Student: The target's chain ends in a phenylalanine, which lies against a 94-residue helical minibinder. The target is the nucleoid-associated protein HMPREF9439_00245, from Pseudomonadota.

Its sequence is: MKGFGGMGQMGQMMKQAQMMQMNIQKAQKELETIEVTGEAGNGMVKVTMTCKNVCRRVMIDDSLVGADADREMLEDLLLTAINDASKKVEAETNAKISKATGGMKLPF

The starting binder is: SRERFRRKENKVADLMVNAKDEAELDRIAREGAEEAKRDYEEAERAGDEEGGALAAKLVLLTIVSAAIVRLALLFGPWTREFKRRQQREFRRRQ

Predicted starting complex, target first:
């Protein structure tokens, strides 16, 4: 039936849906390759994570390890660096998804 | 009508937020899109231009929403957001 645009109206919505699905897939692939680095102690502890919260590397400055090292200080710096990395993951994820949707209003 | 469209939109969103895995999400999206396509065909037979436009829009929203919820199942920050929305929805219905 051609009463209200025929194939065009539904076809235009399906084409738009396909385009947005492609944008979202691109964002997903970008997020899978992105790593963030959380830091503490002016870079004496660094934690590198993916946006799926997979930890890839932990760097600890030599001054924090050894016979005279302060275990509690190292533990505090690790906690801080991990939390910093987590916040950066959240920020990167939100930014990529927001860009992919172009601000489209969704029911949730 | 616009009210019927909004009710269907909310129903699909609720089902998607509560989906446990990708398979359930895909089923919800497929069934929702098929229902919206049937609504489009019904509107076409009745000459209801507004109903047809709303049904076509519902197909678009269903497909795109499913793609976004799939991302939320894969990434922790979005999982937290869906948990917060689920809690707000539960309180609103009390």
């Amino acid at each position: 039936m051609k009463g209200f645009g025929g194939m065009g109206q539904m076809g235009q919505m399906m084409k738009q849906a396909q385009m947005m699905q492609m944008n979202i897939q691109k964002a997903q692939k970008e997020l899978e390759t992105i790593e963030v680095t959380g830091e503490a102690g002016n870079g004496m502890v660094k934690v590198t994570m993916t946006c799926k919260n997979v930890c890839r590397r932990v760097m600890i400055d030599d001054s924090l390890v050894g016979a005279d090292a302060d275990r509690e200080m190292l533990e505090d710096l690790l906690l801080t660096a991990i939390n910093d990395a987590s916040k950066k993951v959240e920020a990167e994820t939100n930014a990529k998804i927001s860009k992919a949707t172009g601000g489209m209003k969704l029911p949730f | 009508s616009r009210e019927r469209f909004r009710r269907k939109e909310n129903k699909v969103a609720d089902l998607m937020v509560n989906a446990k895995d990708e398979a359930e999400l895909d089923r919800i999206a497929r069934e929702g899109a098929e229902e919206a396509k049937r609504d489009y065909e019904e509107a076409e037979r009745a000459g209801d231009e507004e109903g047809g436009a709303l049904a076509a829009k519902l197909v678009l929203l269903t497909i795109v929403s499913a793609a976004i919820v799939r991302l939320a199942l894969l990434f922790g920050p979005w999982t937290r957001e869906f948990k917060r929305r689920q809690q707000r929805e539960f309180r609103r219905r009390q």

How should I judge mutations to this binder?

Tutor: Compare each variant with the best design so far, on which it is built. All structures and binding effects here are computed rather than measured, and may be mistaken.

Student: Binder F75, in helix 3, rests on target Q28, L31, C51 and K52. Does the F75W variant gain or lose affinity?

Tutor: Neither; predicted affinity is about the same, so the starting design stays. Tryptophan keeps only target L31 and K52, and binder I68 loses target T101. A larger ring seems to add nothing here.

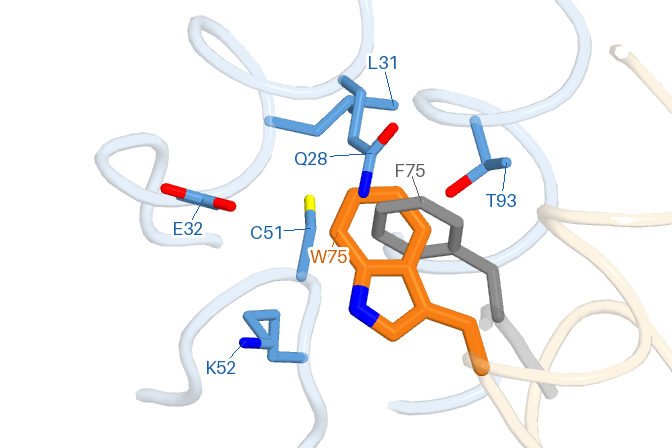
F75W is shown with the old side chain in gray, the new one in orange and target residues, including Q28, L31 and K52, in blue. In every panel, a dashed line is a polar contact in that particular model; the description keeps to bonds found in a majority of the models.

Student: Binder L71 touches target I24, Q28 and I97, while binder F82, in helix 4, has no stable partner. Would L71M with F82M bind better or worse?

Tutor: Better, by prediction, and both mutations carry forward. Binder M71 keeps target Q28 and I97, binder M82 still has no stable partner, and binder I68 loses target T101. These contacts don't explain the gain, and neither mutation can be credited alone.

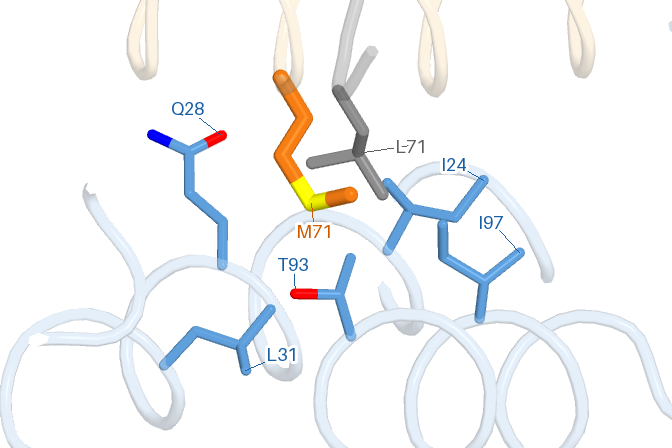
L71M is shown among target I24, Q28, L31 and I97.

Student: In helix 3, binder K57 grazes target M13, and binder I63 sits against target M14, A17 and Q21. Would K57Y with I63A be expected to raise or lower binding?

Tutor: Lower it sharply, most likely, with no reliable bound arrangement. Alanine may leave a hollow where isoleucine covers the target's helix, though the tyrosine could also be responsible.

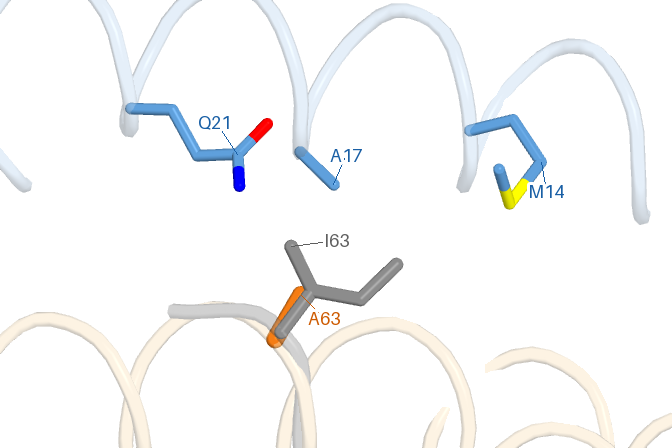
I63A is overlaid on the earlier pose beside target M14, A17 and Q21.

Student: Binder Y40, in helix 2, lies on target Q9 and M10. True or false: Y40N would outperform the best design so far.

Tutor: False, it is predicted to do far worse, and its placement becomes uncertain. Short, polar asparagine probably cannot replace the broad ring that tyrosine lays against the target's methionine.

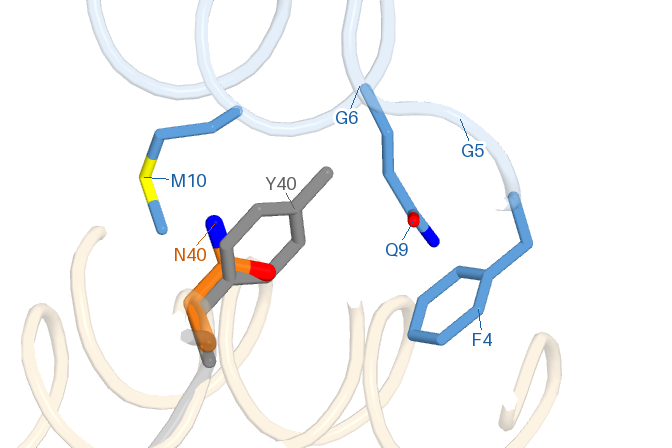
Y40N is overlaid on the earlier pose near target F4, Q9 and M10.

Student: Binder A53, early in helix 3, only brushes target Q9. With A53M, is binding predicted to drop?

Tutor: Yes, steeply, and no dependable complex emerges. There may be room for only a small side chain here, although that light contact doesn't establish the cause.

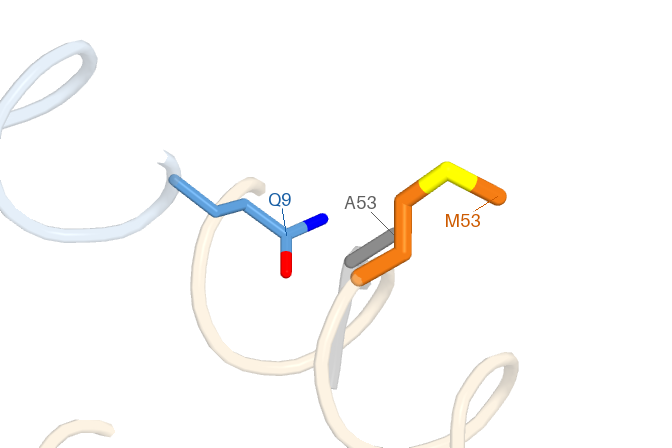
A53M is placed on the earlier pose next to target Q9.

Student: Binder W78, in helix 4, has no consistent contact with the target at this stage. Is binding preserved in the W78F variant?

Tutor: No, predicted binding is greatly reduced, with no clear way of docking. The contacts offer no explanation. Perhaps the larger tryptophan ring helps to position helix 4.

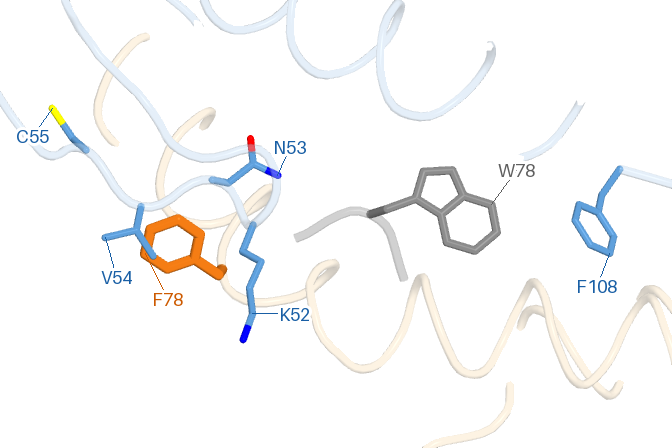
W78F is overlaid on the earlier pose near target K52, N53 and F108.

Student: Binder L61, in helix 3, leans on target M104. Does L61D gain or lose affinity?

Tutor: It loses predicted affinity. Aspartate hardly reaches target M104, although binder Y40 picks up target F4 and binder M82 picks up target F108. A short, charged side chain is probably a poor partner for methionine, since burying a charge means giving up its water.

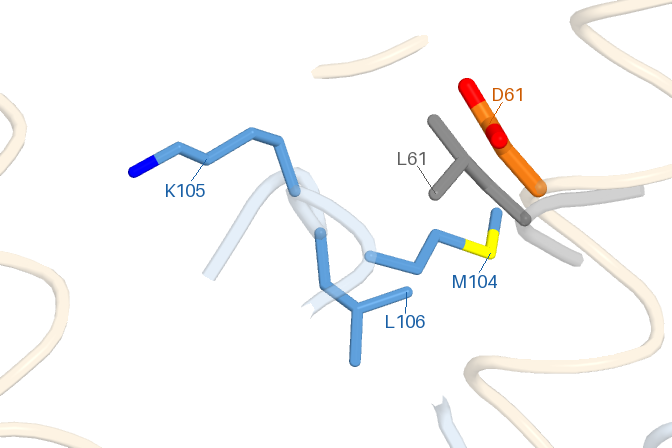
L61D is shown beside target M104, K105 and L106.

Student: Binder G52, near the start of helix 3, skims target F4 and Q9. Would G52T bind better or worse?

Tutor: Neither; it is modelled as about equal and isn't kept. Threonine skims only target Q9. Binder M71, L74 and W78 gain target I24, Q28 and T93 respectively, while binder A56 loses target M10 and binder F75 loses target Q28. Those changes may offset each other.

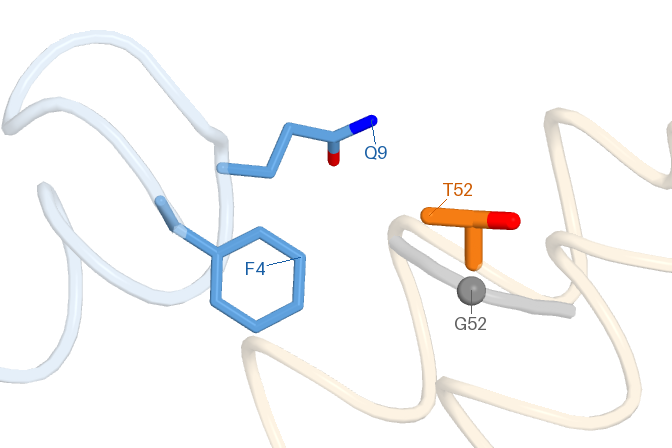
G52T is shown with target F4 and Q9.

Student: Binder E44, in helix 2, meets target F4, and binder V64, midway along helix 3, meets target M20 and M104. Would E44I with V64I raise or lower binding?

Tutor: The expectation is a large fall, with no trustworthy pose. Isoleucine could crowd a snug fit between the target's methionines, or losing the glutamate could matter. The pair doesn't separate these possibilities.

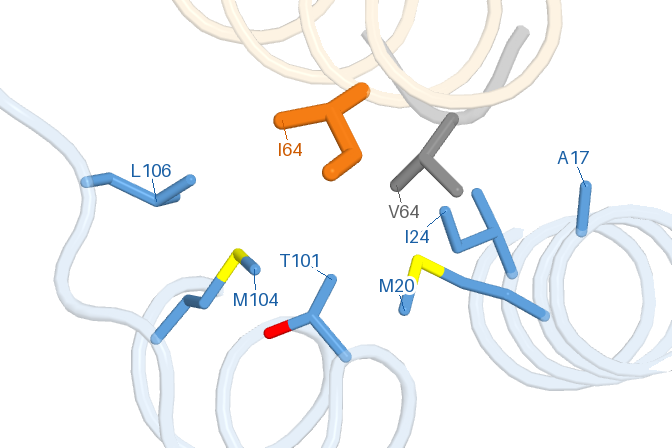
V64I is shown among target A17, M20, I24 and M104.

Student: Binder K8, in helix 1, makes no lasting contact with the target. True or false: K8L would outperform the best design so far.

Tutor: False, it is predicted to fall far behind, without a convincing bound position. No interface contact accounts for that. Replacing a charge with a greasy side chain might disturb the binder's own fold.

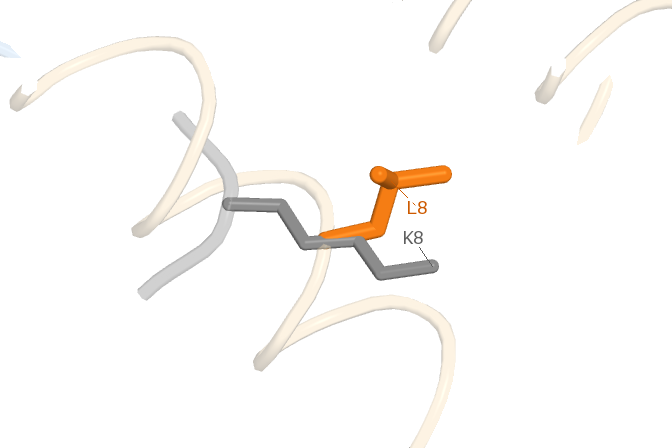
K8L is shown with no target residue close enough to draw.

Student: Binder M71 contacts target Q28 and I97. Assume M71Q is introduced. Is binding predicted to drop?

Tutor: Yes, it is predicted to drop, and the binder shifts. Glutamine lies on target T93 and I97. Binder Y40 gains target M14, and binder E49 touches target M10 and hydrogen-bonds to its backbone. However, binder A56 and V59 lose target M10, and binder A13 loses target P107. Glutamine is close to methionine in size, so its polarity is the likely problem.

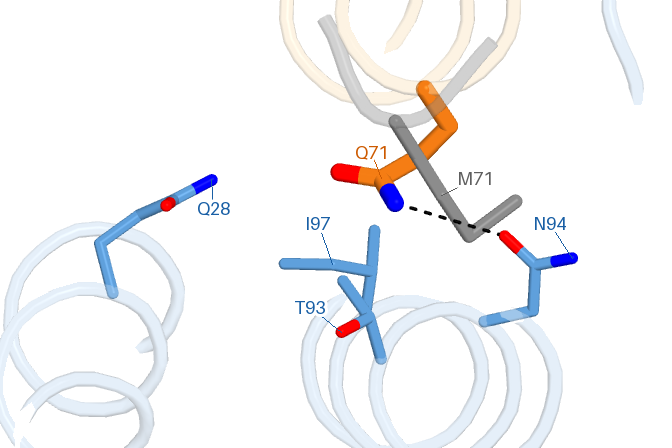
M71Q is shown near target Q28, T93 and I97, with the old binder laid onto the new pose.

Student: Binder G52 skims target F4 and Q9, and binder S65, in helix 3, sits against the target's terminal F108. Is binding preserved with G52A and S65G?

Tutor: No, it is predicted to weaken. Alanine just brushes target Q9, and glycine scarcely reaches target F108. Since threonine is tolerated at binder position 52, I suspect S65G, which removes a side chain and can loosen a helix, but it isn't isolated.

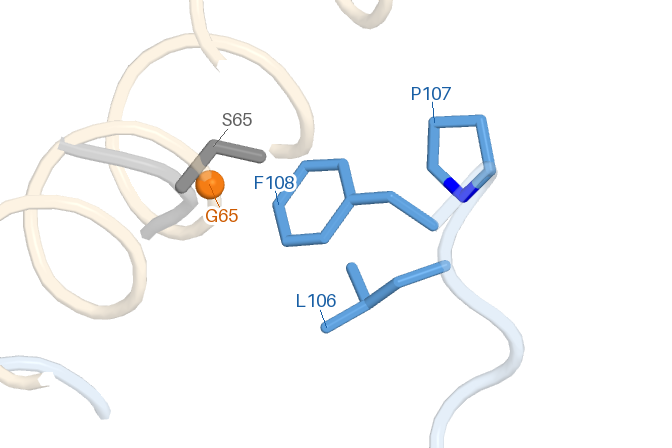
S65G is shown beside target L106, P107 and F108.

Student: Binder D48, in a loop, grazes target F4. Binder L60, in helix 3, nestles among target M13, Q16, A17 and M104. Would D48L with L60K raise or lower binding?

Tutor: Lower it greatly, according to the prediction, which finds no reliable complex. Lysine would bring a charge into a largely nonpolar patch, but the loop mutation could be just as damaging.

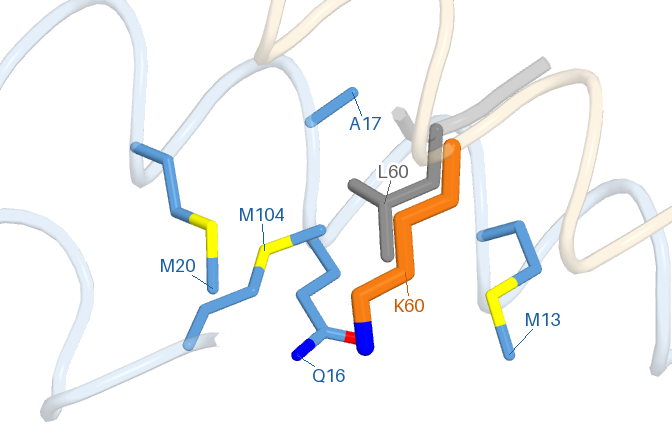
L60K is overlaid on the earlier pose among target M13, Q16, A17 and M104.

Student: Back to binder Y40, which lies on target Q9 and M10. True or false: Y40L would outperform the best design so far.

Tutor: False, its computed binding is far worse and its docking uncertain. Both polar asparagine and nonpolar leucine fall short, which suggests that this spot needs tyrosine's reach, flat ring or hydroxyl.

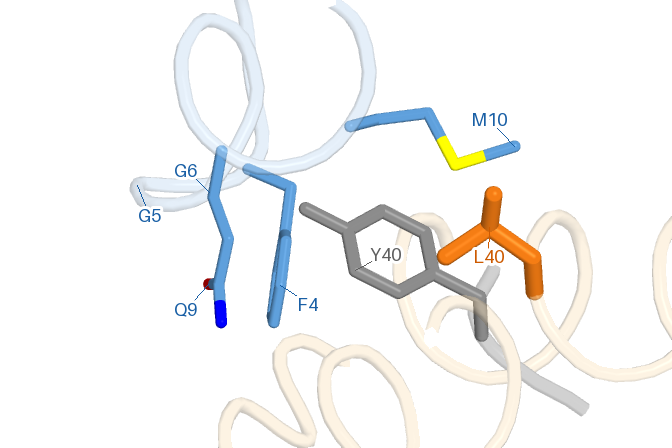
Y40L is shown near target F4, Q9 and M10.

Student: Suppose D48L comes alone, changing the loop aspartate that grazes target F4. Is binding predicted to drop?

Tutor: Yes, severely, again without a dependable pose. So light a contact doesn't explain that; aspartate may instead support the turn between binder helices 2 and 3. Because D48L is this harmful alone, the earlier pair tells us little about L60K.

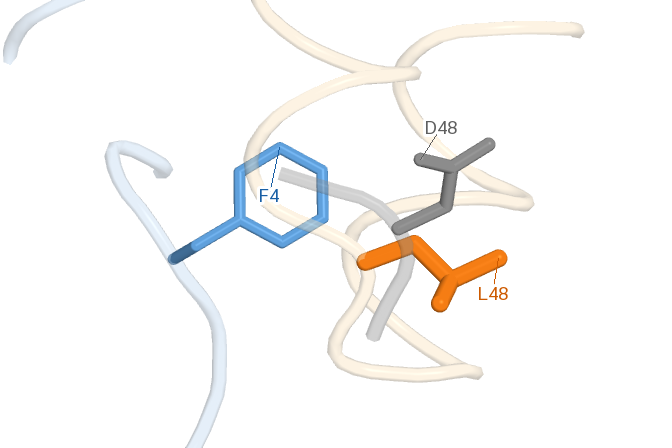
D48L is placed on the earlier pose beside target F4.

Student: Binder E9, in helix 1, touches target P107. Binder L74 brushes target Q28 and K52, and binder F75 rests on target Q28, L31 and K52. Is binding preserved with E9L, L74F and F75L?

Tutor: Preserved and improved in the prediction, making this the best design so far. Binder L9 keeps target P107, and binder F74 lies across target Q28, E32 and K52. Binder L75 only lightly meets target L31, C51, K52, N53 and T93. Elsewhere, binder E44 touches target G3 and hydrogen-bonds to its backbone, and binder M71 gains target I24.

Leucine may suit the nonpolar proline ring better, and the relocated phenylalanine may cover the carbon stems of those polar side chains. No single mutation can be given the credit.

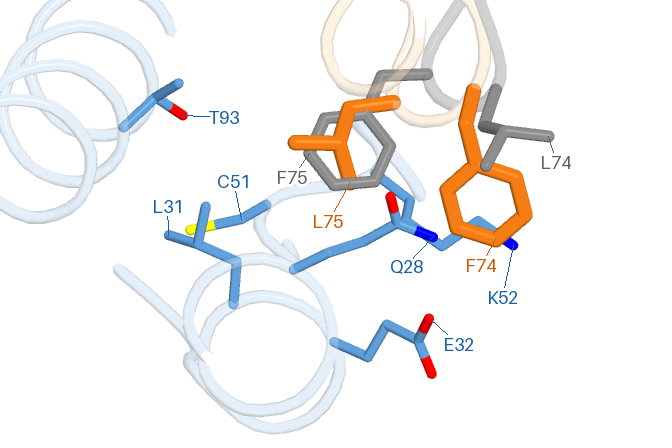
L74F and F75L are shown among target Q28, L31, E32 and K52.

Student: Binder G52 now skims only target Q9, and binder S65 still meets target F108. Does G52Y with S65W gain or lose affinity?

Tutor: It loses a great deal of predicted affinity, and no clear bound arrangement remains. Both mutations put large rings in place of tiny residues, so crowding at either is plausible. Tryptophan might take the space that target F108 occupies.

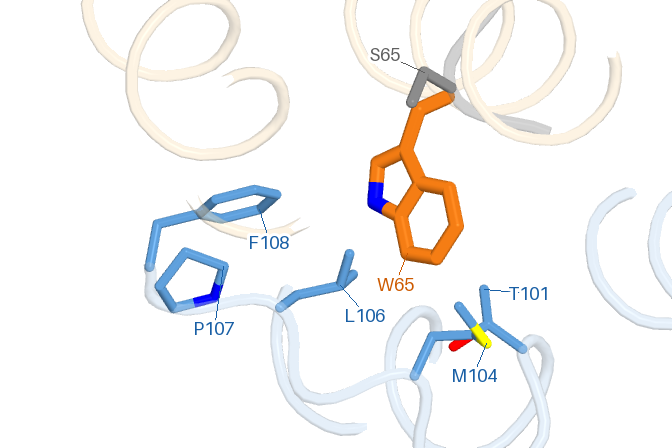
S65W is shown near target M104, L106, P107 and F108.

Student: Binder K83, in helix 4, has no stable partner on the target. Would K83L bind better or worse?

Tutor: Better, by prediction, and it is kept. Leucine settles against target F108. Binder L75 now rests firmly on target L31 and binder M82 reaches target N94, while binder E44 loses its packing against target G3. Leucine probably gives the terminal phenylalanine a nonpolar wall that lysine does not.

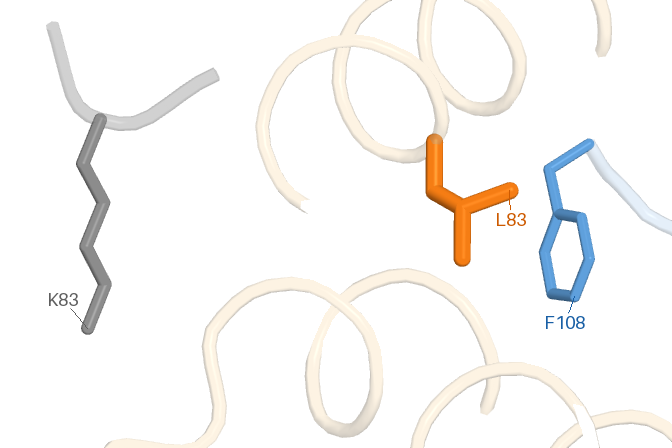
K83L is shown beside target F108, with the old binder laid onto the new pose.

Student: Which design is best overall?

Tutor: The one carrying E9L, L71M, L74F, F75L, F82M and K83L. It is predicted to bind far better than the start, with a confidently modelled interface.

Its sequence is: SRERFRRKLNKVADLMVNAKDEAELDRIAREGAEEAKRDYEEAERAGDEEGGALAAKLVLLTIVSAAIVRMALFLGPWTREMLRRQQREFRRRQ

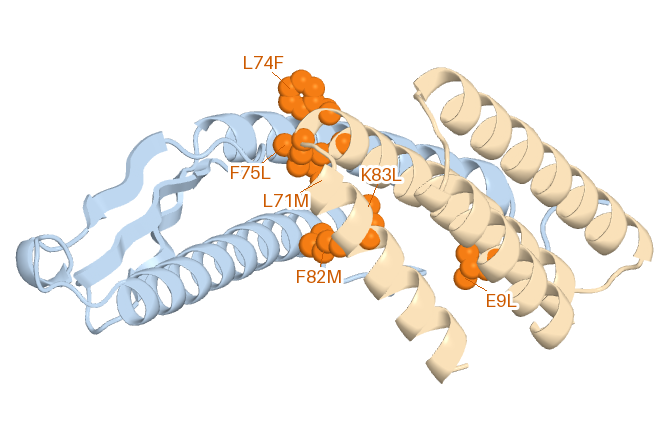
The whole final complex is shown with the target in pale blue, the binder in pale orange and the side chains that differ from the start as orange spheres.

Student: So what does this target want from a binder?

Tutor: The predictions favor a long, mostly nonpolar face on helix 3. Binder V59, L60, L61, I63, V64, A67 and I68 cover a methionine-rich surface that includes target M10, M13, M14, M20, I24 and M104. Binder M71, F74 and L75 extend that face over target Q28, L31 and K52, and tyrosine is preferred at binder position 40, against target Q9 and M10.

They also favor enclosing the target's tail. Binder L9, A13 and F90 meet target P107, while binder V17, I68, V69, L83 and the small S65 surround target F108. On helix 4, binder W78 lies against target M49, N53 and S86. Polar links come from binder R85, in a salt bridge with target E90, and binder Q86, hydrogen-bonded to target N94.

The predictions argue against putting a charge at binder position 61 or a polar amide at 71, and against enlarging binder A53. Shrinking binder I63 or resizing V64 or S65 looks risky too, though that evidence comes only from paired mutations. They also favor keeping binder K8 and D48, which seem to matter despite having little or no contact with the target.